The target was formylmethanofuran dehydrogenase subunit B, from bacteria.

Target sequence: MSVFTELVGNIKKRKNVLLLTGYLCDEMELGGRKLSDFAAQIALKLDLPVAATGSSAVPLKEKGVRATRKALAEMVNLTRFPYWGDPITAQRPEMMVFIGYPARMLKSVLPAVKGMETVVLGNMSMKDATFSLPDASLNQYQKNLESLIGSL

Starting binder sequence: LIELYEKAMKAALEKNNEEALSLLKELKAEAEKSDNKEGAELVANQIDFLMYVVENGDVGDDDAEQVKNIDIDEVTEEALGLVQVIIDYLLQ

In silico complex, binder last:
Amino acid sequence: MSVFTELVGNIKKRKNVLLLTGYLCDEMELGGRKLSDFAAQIALKLDLPVAATGSSAVPLKEKGVRATRKALAEMVNLTRFPYWGDPITAQRPEMMVFIGYPARMLKSVLPAVKGMETVVLGNMSMKDATFSLPDASLNQYQKNLESLIGSL
Amino acid sequence: LIELYEKAMKAALEKNNEEALSLLKELKAEAEKSDNKEGAELVANQIDFLMYVVENGDVGDDDAEQVKNIDIDEVTEEALGLVQVIIDYLLQ
């Protein structure tokens, strides 16, 4: 069983998953495609709500994604409380999936996320995440995302 | 701790990087005195990231040249918010 099949299986068995899209989604291109297009495919195929930073919410909404503009700090703050106080999801997510955040930012943030599993869909592996895509060149990162999406 | 954060935030938003870095180093040292060692470590990590952004004007090491096009002001504001969140939690 491939690592992508296992990852997809883990995501799908969670009842409440939130996708977080970061600053790179509108800036990074992989094989001529914006990272936001990959994020949109993931969100639509899994029917996920999205907490989108800054300008990433607009292109996602244009693609039909249920995106809400949320600062990363805002989402981290929500995880630090014992009860869930934001309507972006009906209840506390069992899992947060990160795509498009700078690696150095995620290294500082992941230890602060409380009470849920974390998945990082980037090109640099994050030891503090529950699951992380492996270190990859940009070409291999594109292939990793395509494989993940194909397994959905 | 809050007063020192507010001074550091003002300096960072005003692009007074020398003052911001000096205040952030002081803020980190003050946070590390907390009896809550886990919380102190978390806020120190956020301060380290913010100091990196203020000092370098970028988000760090990467294999993608496209990350240099990131709106560094927006990232700076985010990093300030991350520091504030953990400081507020630490003081509860």

All structures and outcomes reported here were computed, not measured in an assay.

## Mutant 1: Y52F and K68E

The predicted effect of Y52F with K68E was a decrease in binding relative to the reference, initially the starting design. In helix 3, F52 lay against target R104 as tyrosine had, and position 68 made no steady contact before or after. Binder Q46 moved its backbone hydrogen bond from target S108 to M105, so the lost hydroxyl or reversed charge may have acted indirectly.

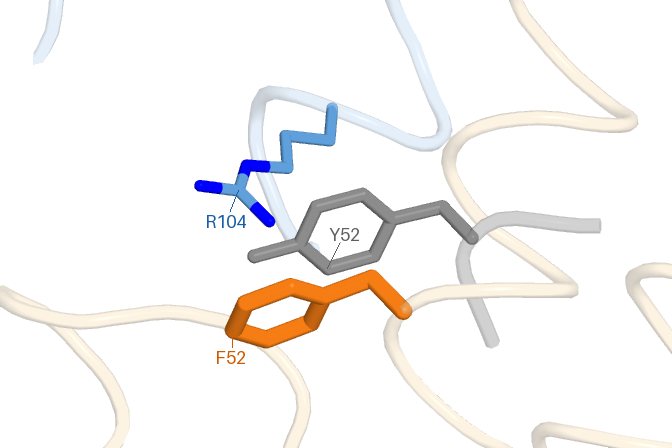
Y52F beside target R104, with the old side chain gray, the new one orange and the target blue. Here and below, any dashes link polar atoms that lie close in one sampled model; a bond that most other predictions lack is treated as absent in the text.

## Mutant 2: L42H and V67F

When L42H and V67F were introduced, the modelled complex was weaker. In helix 3, L42 had covered target P111 and A112, but the more polar histidine kept only P111. F67 in helix 4 added target M28 to its L24 contact, while binder Q46 lost its bond to the target S108 backbone.

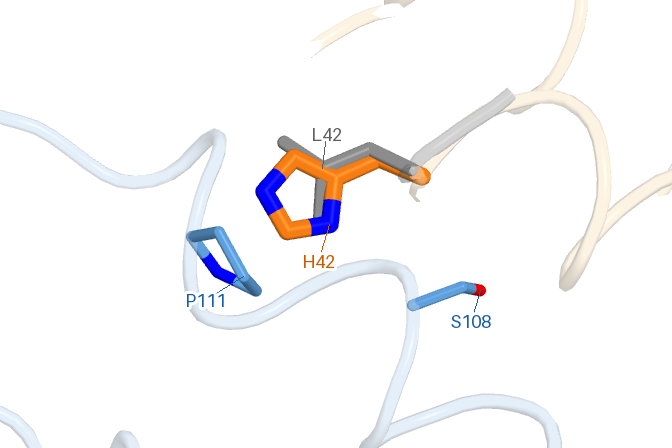
L42H with target S108 and P111, the old binder overlaid on the new pose.

## Mutant 3: V59A and L82R

The V59A/L82R mutant was expected to bind far more weakly than the reference, and no reliable complex was obtained. Loop residue V59 had rested on target P102, and L82 in helix 5 on target A73, V76 and V109. A charged arginine probably suited that nonpolar patch poorly, although shortening residue 59 may also have mattered.

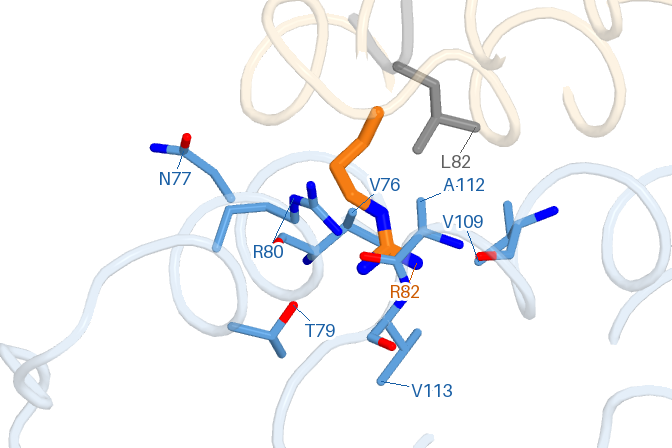
L82R overlaid on the reference pose, near target V76, R80 and V109.

## Mutant 4: D63E and V75I

For D63E with V75I, predicted binding increased, and this mutant became the reference. Loop residue D63 had only grazed target N123 and L138, whereas the longer glutamate lay against L24 and M28. I75 in helix 5 kept the contact with target Y23, and binder D61 gained a hydrogen bond to the target R104 backbone. Each mutation added one carbon, plausibly filling the interface better, but their contributions were not separated.

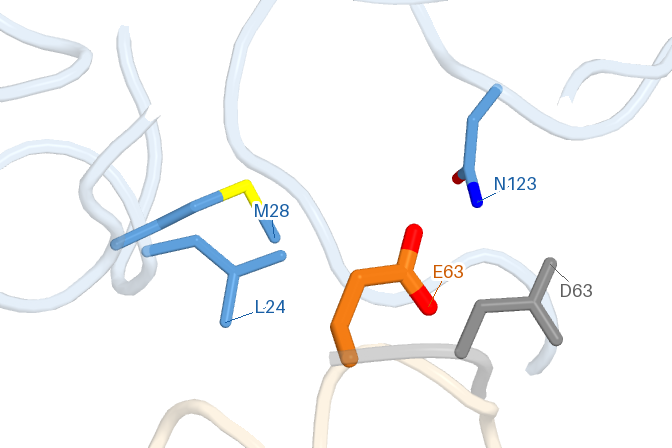
D63E with target L24, M28 and N123, the old binder overlaid on the new pose.

## Mutant 5: N45S and V85E

With N45S and V85E in place, the predicted complex was far weaker and its arrangement uncertain. N45 in helix 3 had touched target S108, and V85 in helix 5 had met target A73 and N77. Serine may have been too short, or glutamate too costly to shield from water.

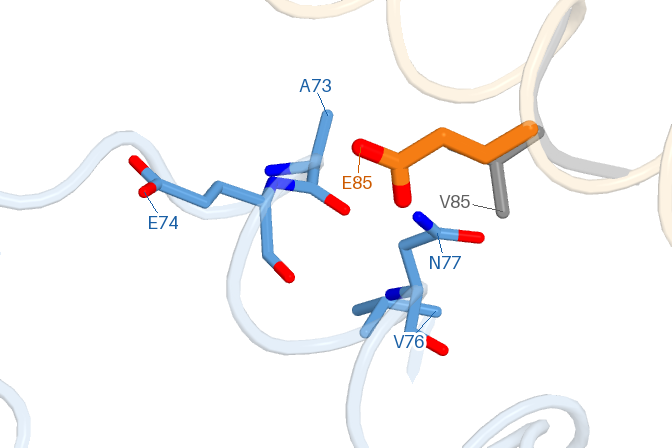
V85E overlaid on the reference pose, near target A73, E74, V76 and N77.

## Mutant 6: A64D and I86N

The A64D/I86N mutant was expected to bind more strongly than the reference and replaced it. In helix 5, I86 had scarcely reached target A112, whereas asparagine hydrogen-bonded to target R80. Loop residue 64, previously without steady contact, now brushed target N123. Binder E38 gained a salt bridge with target K114, and binder D61 traded its contacts with target A103 and R104 for M124. The new polar pairings may have helped, though neither mutation was tested alone.

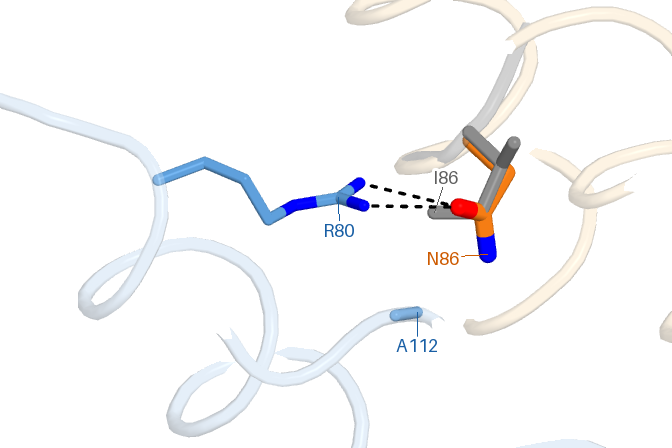
I86N with target R80 and A112.

## Mutant 7: V59I and L82V

The computed change for V59I with L82V was a large decrease in binding. I59 left target P102 and only skimmed L24. V82 kept target V109 and gained M105, but lost L72 and A73. The binder shifted and its E38 salt bridge to target K114 broke, suggesting that shape mattered even among nonpolar side chains.

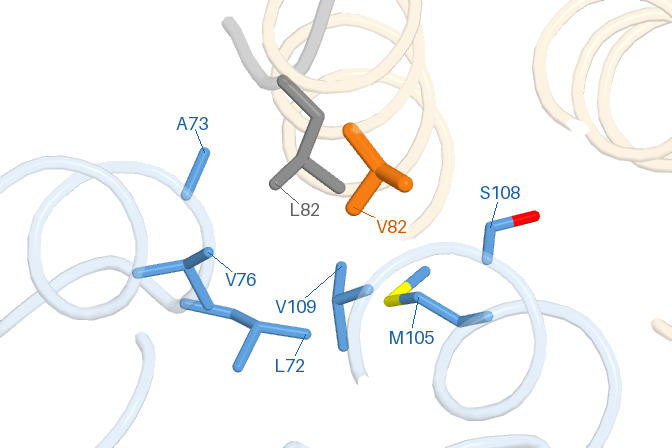
L82V with target L72, A73, M105 and V109.

## Mutant 8: L42M and E78V

Once L42M and E78V were introduced, the modelled complex was much weaker, with no dependable pose. E78 in helix 5 had hydrogen-bonded to target Y23 and the backbone of L72 and A73, while also touching A71 and M105. Valine could supply none of those bonds, a likelier cause than the milder replacement of L42 beside target P111 and A112.

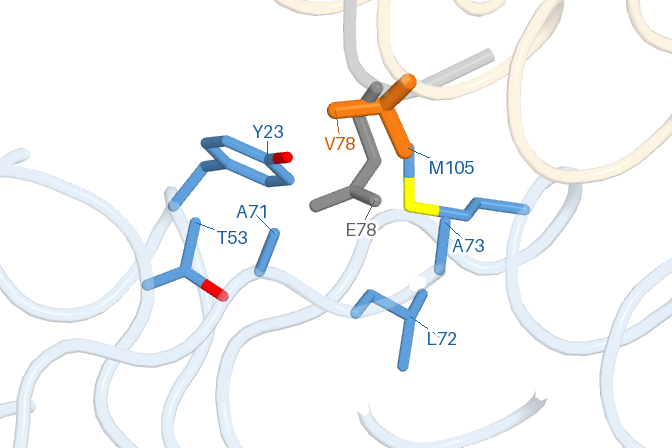
E78V with target Y23, A71, L72, A73 and M105.

## Mutant 9: N45L and N86L

Predicted binding of the N45L/N86L mutant was on par with the reference, which was retained. Residue 45 moved from target S108 to K107, and L86 gave up the bond to target R80 for glancing contact with S108 and A112. That bond was apparently dispensable, or offset by new packing such as binder F49 against target P102.

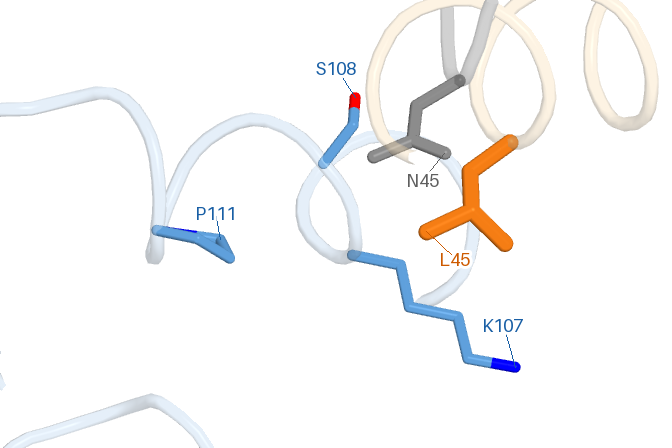
N45L with target K107, S108 and P111.

## Mutant 10: V59S and Y89W

V59S with Y89W produced a large decrease in predicted binding. S59 still met target P102, and W89 in helix 5 kept target R80 while adding F81 and a hydrogen bond to N77. However, binder I70 lost target Y23, and binder N86 lost its bond to R80. The local gains evidently did not compensate.

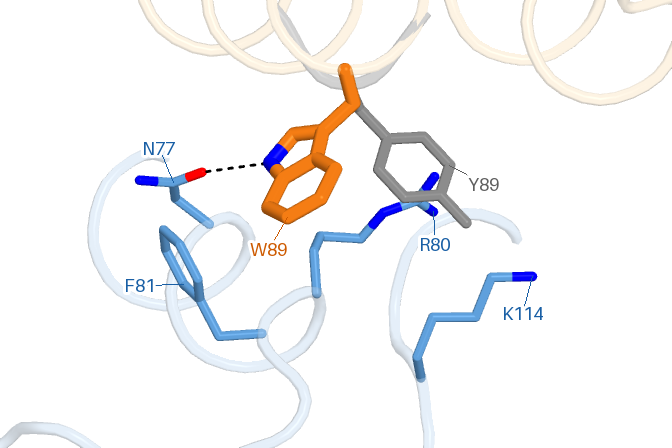
Y89W with target N77, R80, F81 and K114.

## Mutant 11: E74K and L82P

When E74K and L82P were made, the predicted complex was far weaker and could not be placed reliably. Binder E74 had lain against target Y23, and L82 against L72, A73 and V109. Proline probably distorted helix 5 and removed that packing, though the charge reversal may have contributed.

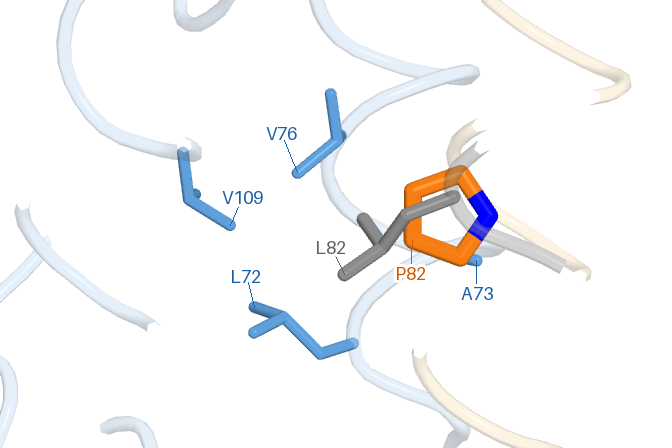
L82P overlaid on the reference pose, near target L72, A73, V76 and V109.

## Mutant 12: Y52W and Q66H

The Y52W/Q66H mutant was expected to bind about as well as the reference and was not carried forward. Tryptophan preserved the aromatic contact with target R104. In helix 4, H66 kept target M28 and hydrogen-bonded to the backbone of E27 instead of E29, apparently an even exchange.

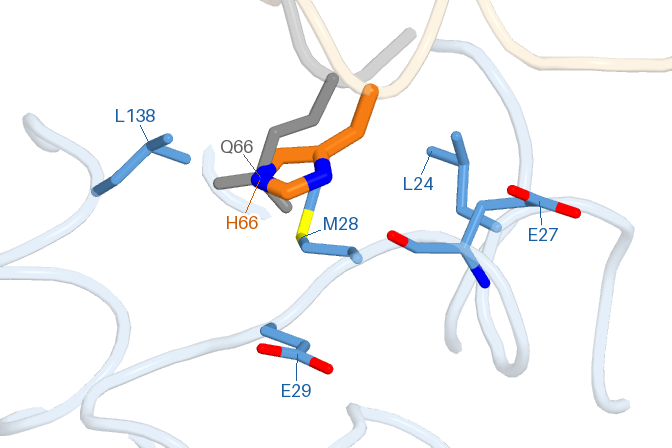
Q66H with target E27, M28 and E29.

## Mutant 13: F49I and Y89E

Predicted binding fell sharply for F49I with Y89E, leaving no credible pose. F49 in helix 3 had spanned target R104 and M105, and Y89 had lain against target R80. Both mutations removed an aromatic ring next to an arginine, where flat faces often pack well, and either loss could have been responsible.

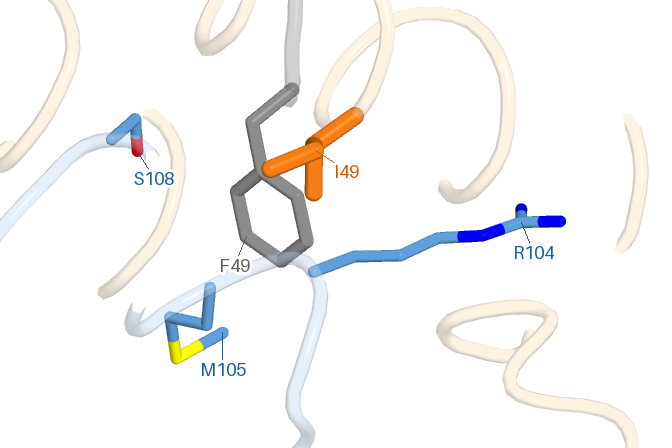
F49I with target R104, M105 and S108.

## Mutant 14: V59Q and D64N

On introduction of V59Q and D64N, the modelled complex was much weaker and its geometry unresolved. V59 had contacted target P102, while D64 had only brushed N123. Since every mutant lacking V59 had fared badly, a poorer fit against the proline seemed plausible, although the lost charge at 64 could not be excluded.

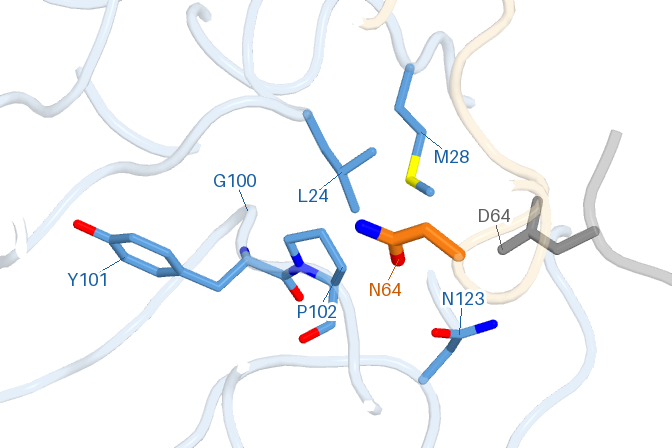
D64N overlaid on the reference pose, near target L24, P102 and N123.

## Mutant 15: E78K and Y89W

The E78K/Y89W mutant was expected to bind far more weakly than the reference, and no trustworthy complex emerged. Lysine could not accept the hydrogen bonds that E78 had probably received from target Y23 and the L72 and A73 backbone. Tryptophan, replacing Y89 beside target R80, had also appeared in mutant 10 and may have added to the loss.

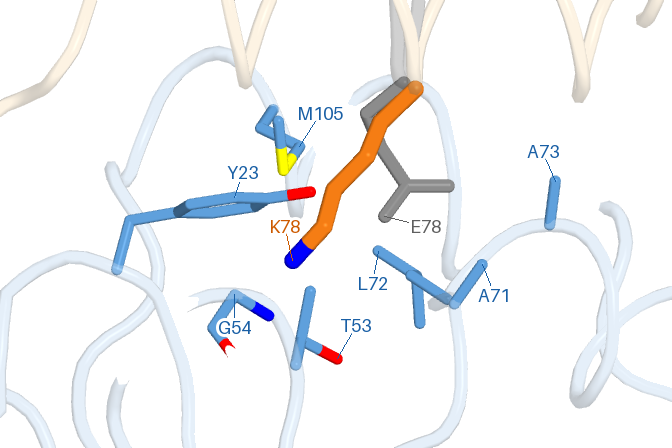
E78K overlaid on the reference pose, near target Y23, L72, A73 and M105.

## Mutant 16: Y52F and I75L

The computed effect of Y52F with I75L was a decrease in binding. F52 stayed against target R104, but L75 made only marginal contact with target Y23 and M105, both well covered by isoleucine. Branching near the backbone may suit position 75, although Y52F had also accompanied the decline in mutant 1.

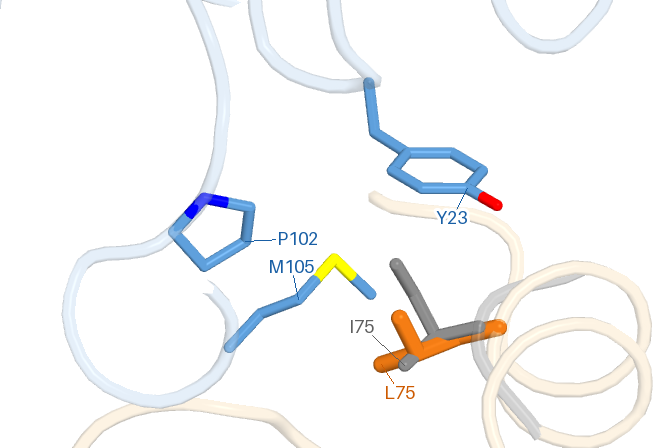
I75L with target Y23, P102 and M105.

## Mutant 17: G81V and L82I

When G81V and L82I were introduced, the predicted complex was far weaker. In helix 5, V81 pressed against target A73, which glycine had only grazed, while I82 kept A73 but lost L72 and V109. Binder E38 and Q46 lost their bonds to target K114 and S108. Added bulk at 81 or altered branching at 82 may have prevented close seating.

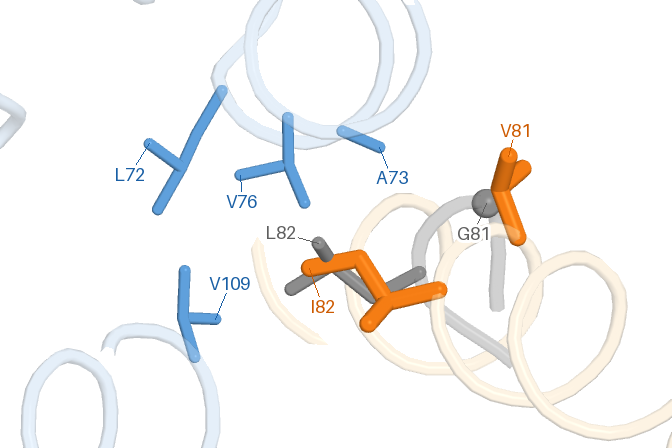
L82I and G81V with target L72, A73, V76 and V109.

## What the predictions favored

The best design was mutant 6, carrying D63E, A64D, V75I and I86N. It formed a confidently modelled interface and was predicted to bind far better than the starting design.

Final binder sequence: LIELYEKAMKAALEKNNEEALSLLKELKAEAEKSDNKEGAELVANQIDFLMYVVENGDVGDDEDEQVKNIDIDEITEEALGLVQVNIDYLLQ

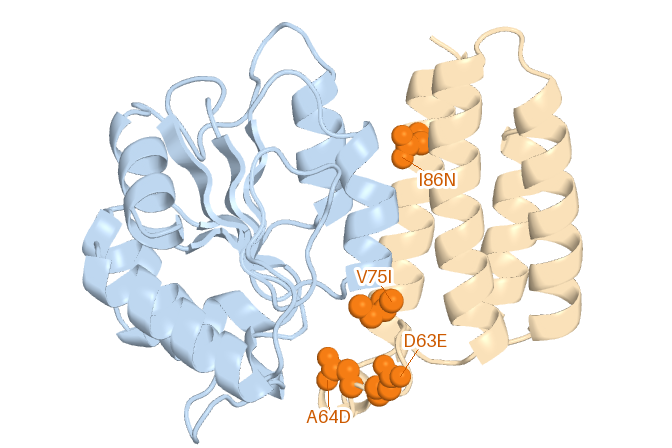
The final complex, with the target pale blue, the binder pale orange and the mutated side chains as orange spheres.

Because mutations came in pairs, individual preferences remained inferences. The predictions favored a helix 5 anchored by glutamate at 78, bonded to target Y23 and the L72 and A73 backbone, and leucine at 82 against target L72, A73 and V109. Isoleucine at 75, valine at 85 and tyrosine at 89 extended this face from target Y23 to R80.

In helix 3, they favored leucine at 42 over target P111 and A112, glutamine at 46 bonded to S108, phenylalanine at 49 and tyrosine or tryptophan at 52 beside R104, and glutamate at 38 paired with K114. In the following loop, valine suited position 59 against target P102, and glutamate at 63 and aspartate at 64 accompanied the gains. Positions 45, 66 and 86 tolerated some change.

The changes to avoid were replacements of binder V59, E78, L82 or Y89, even conservative ones where tried, since every such mutant was predicted to bind far more weakly.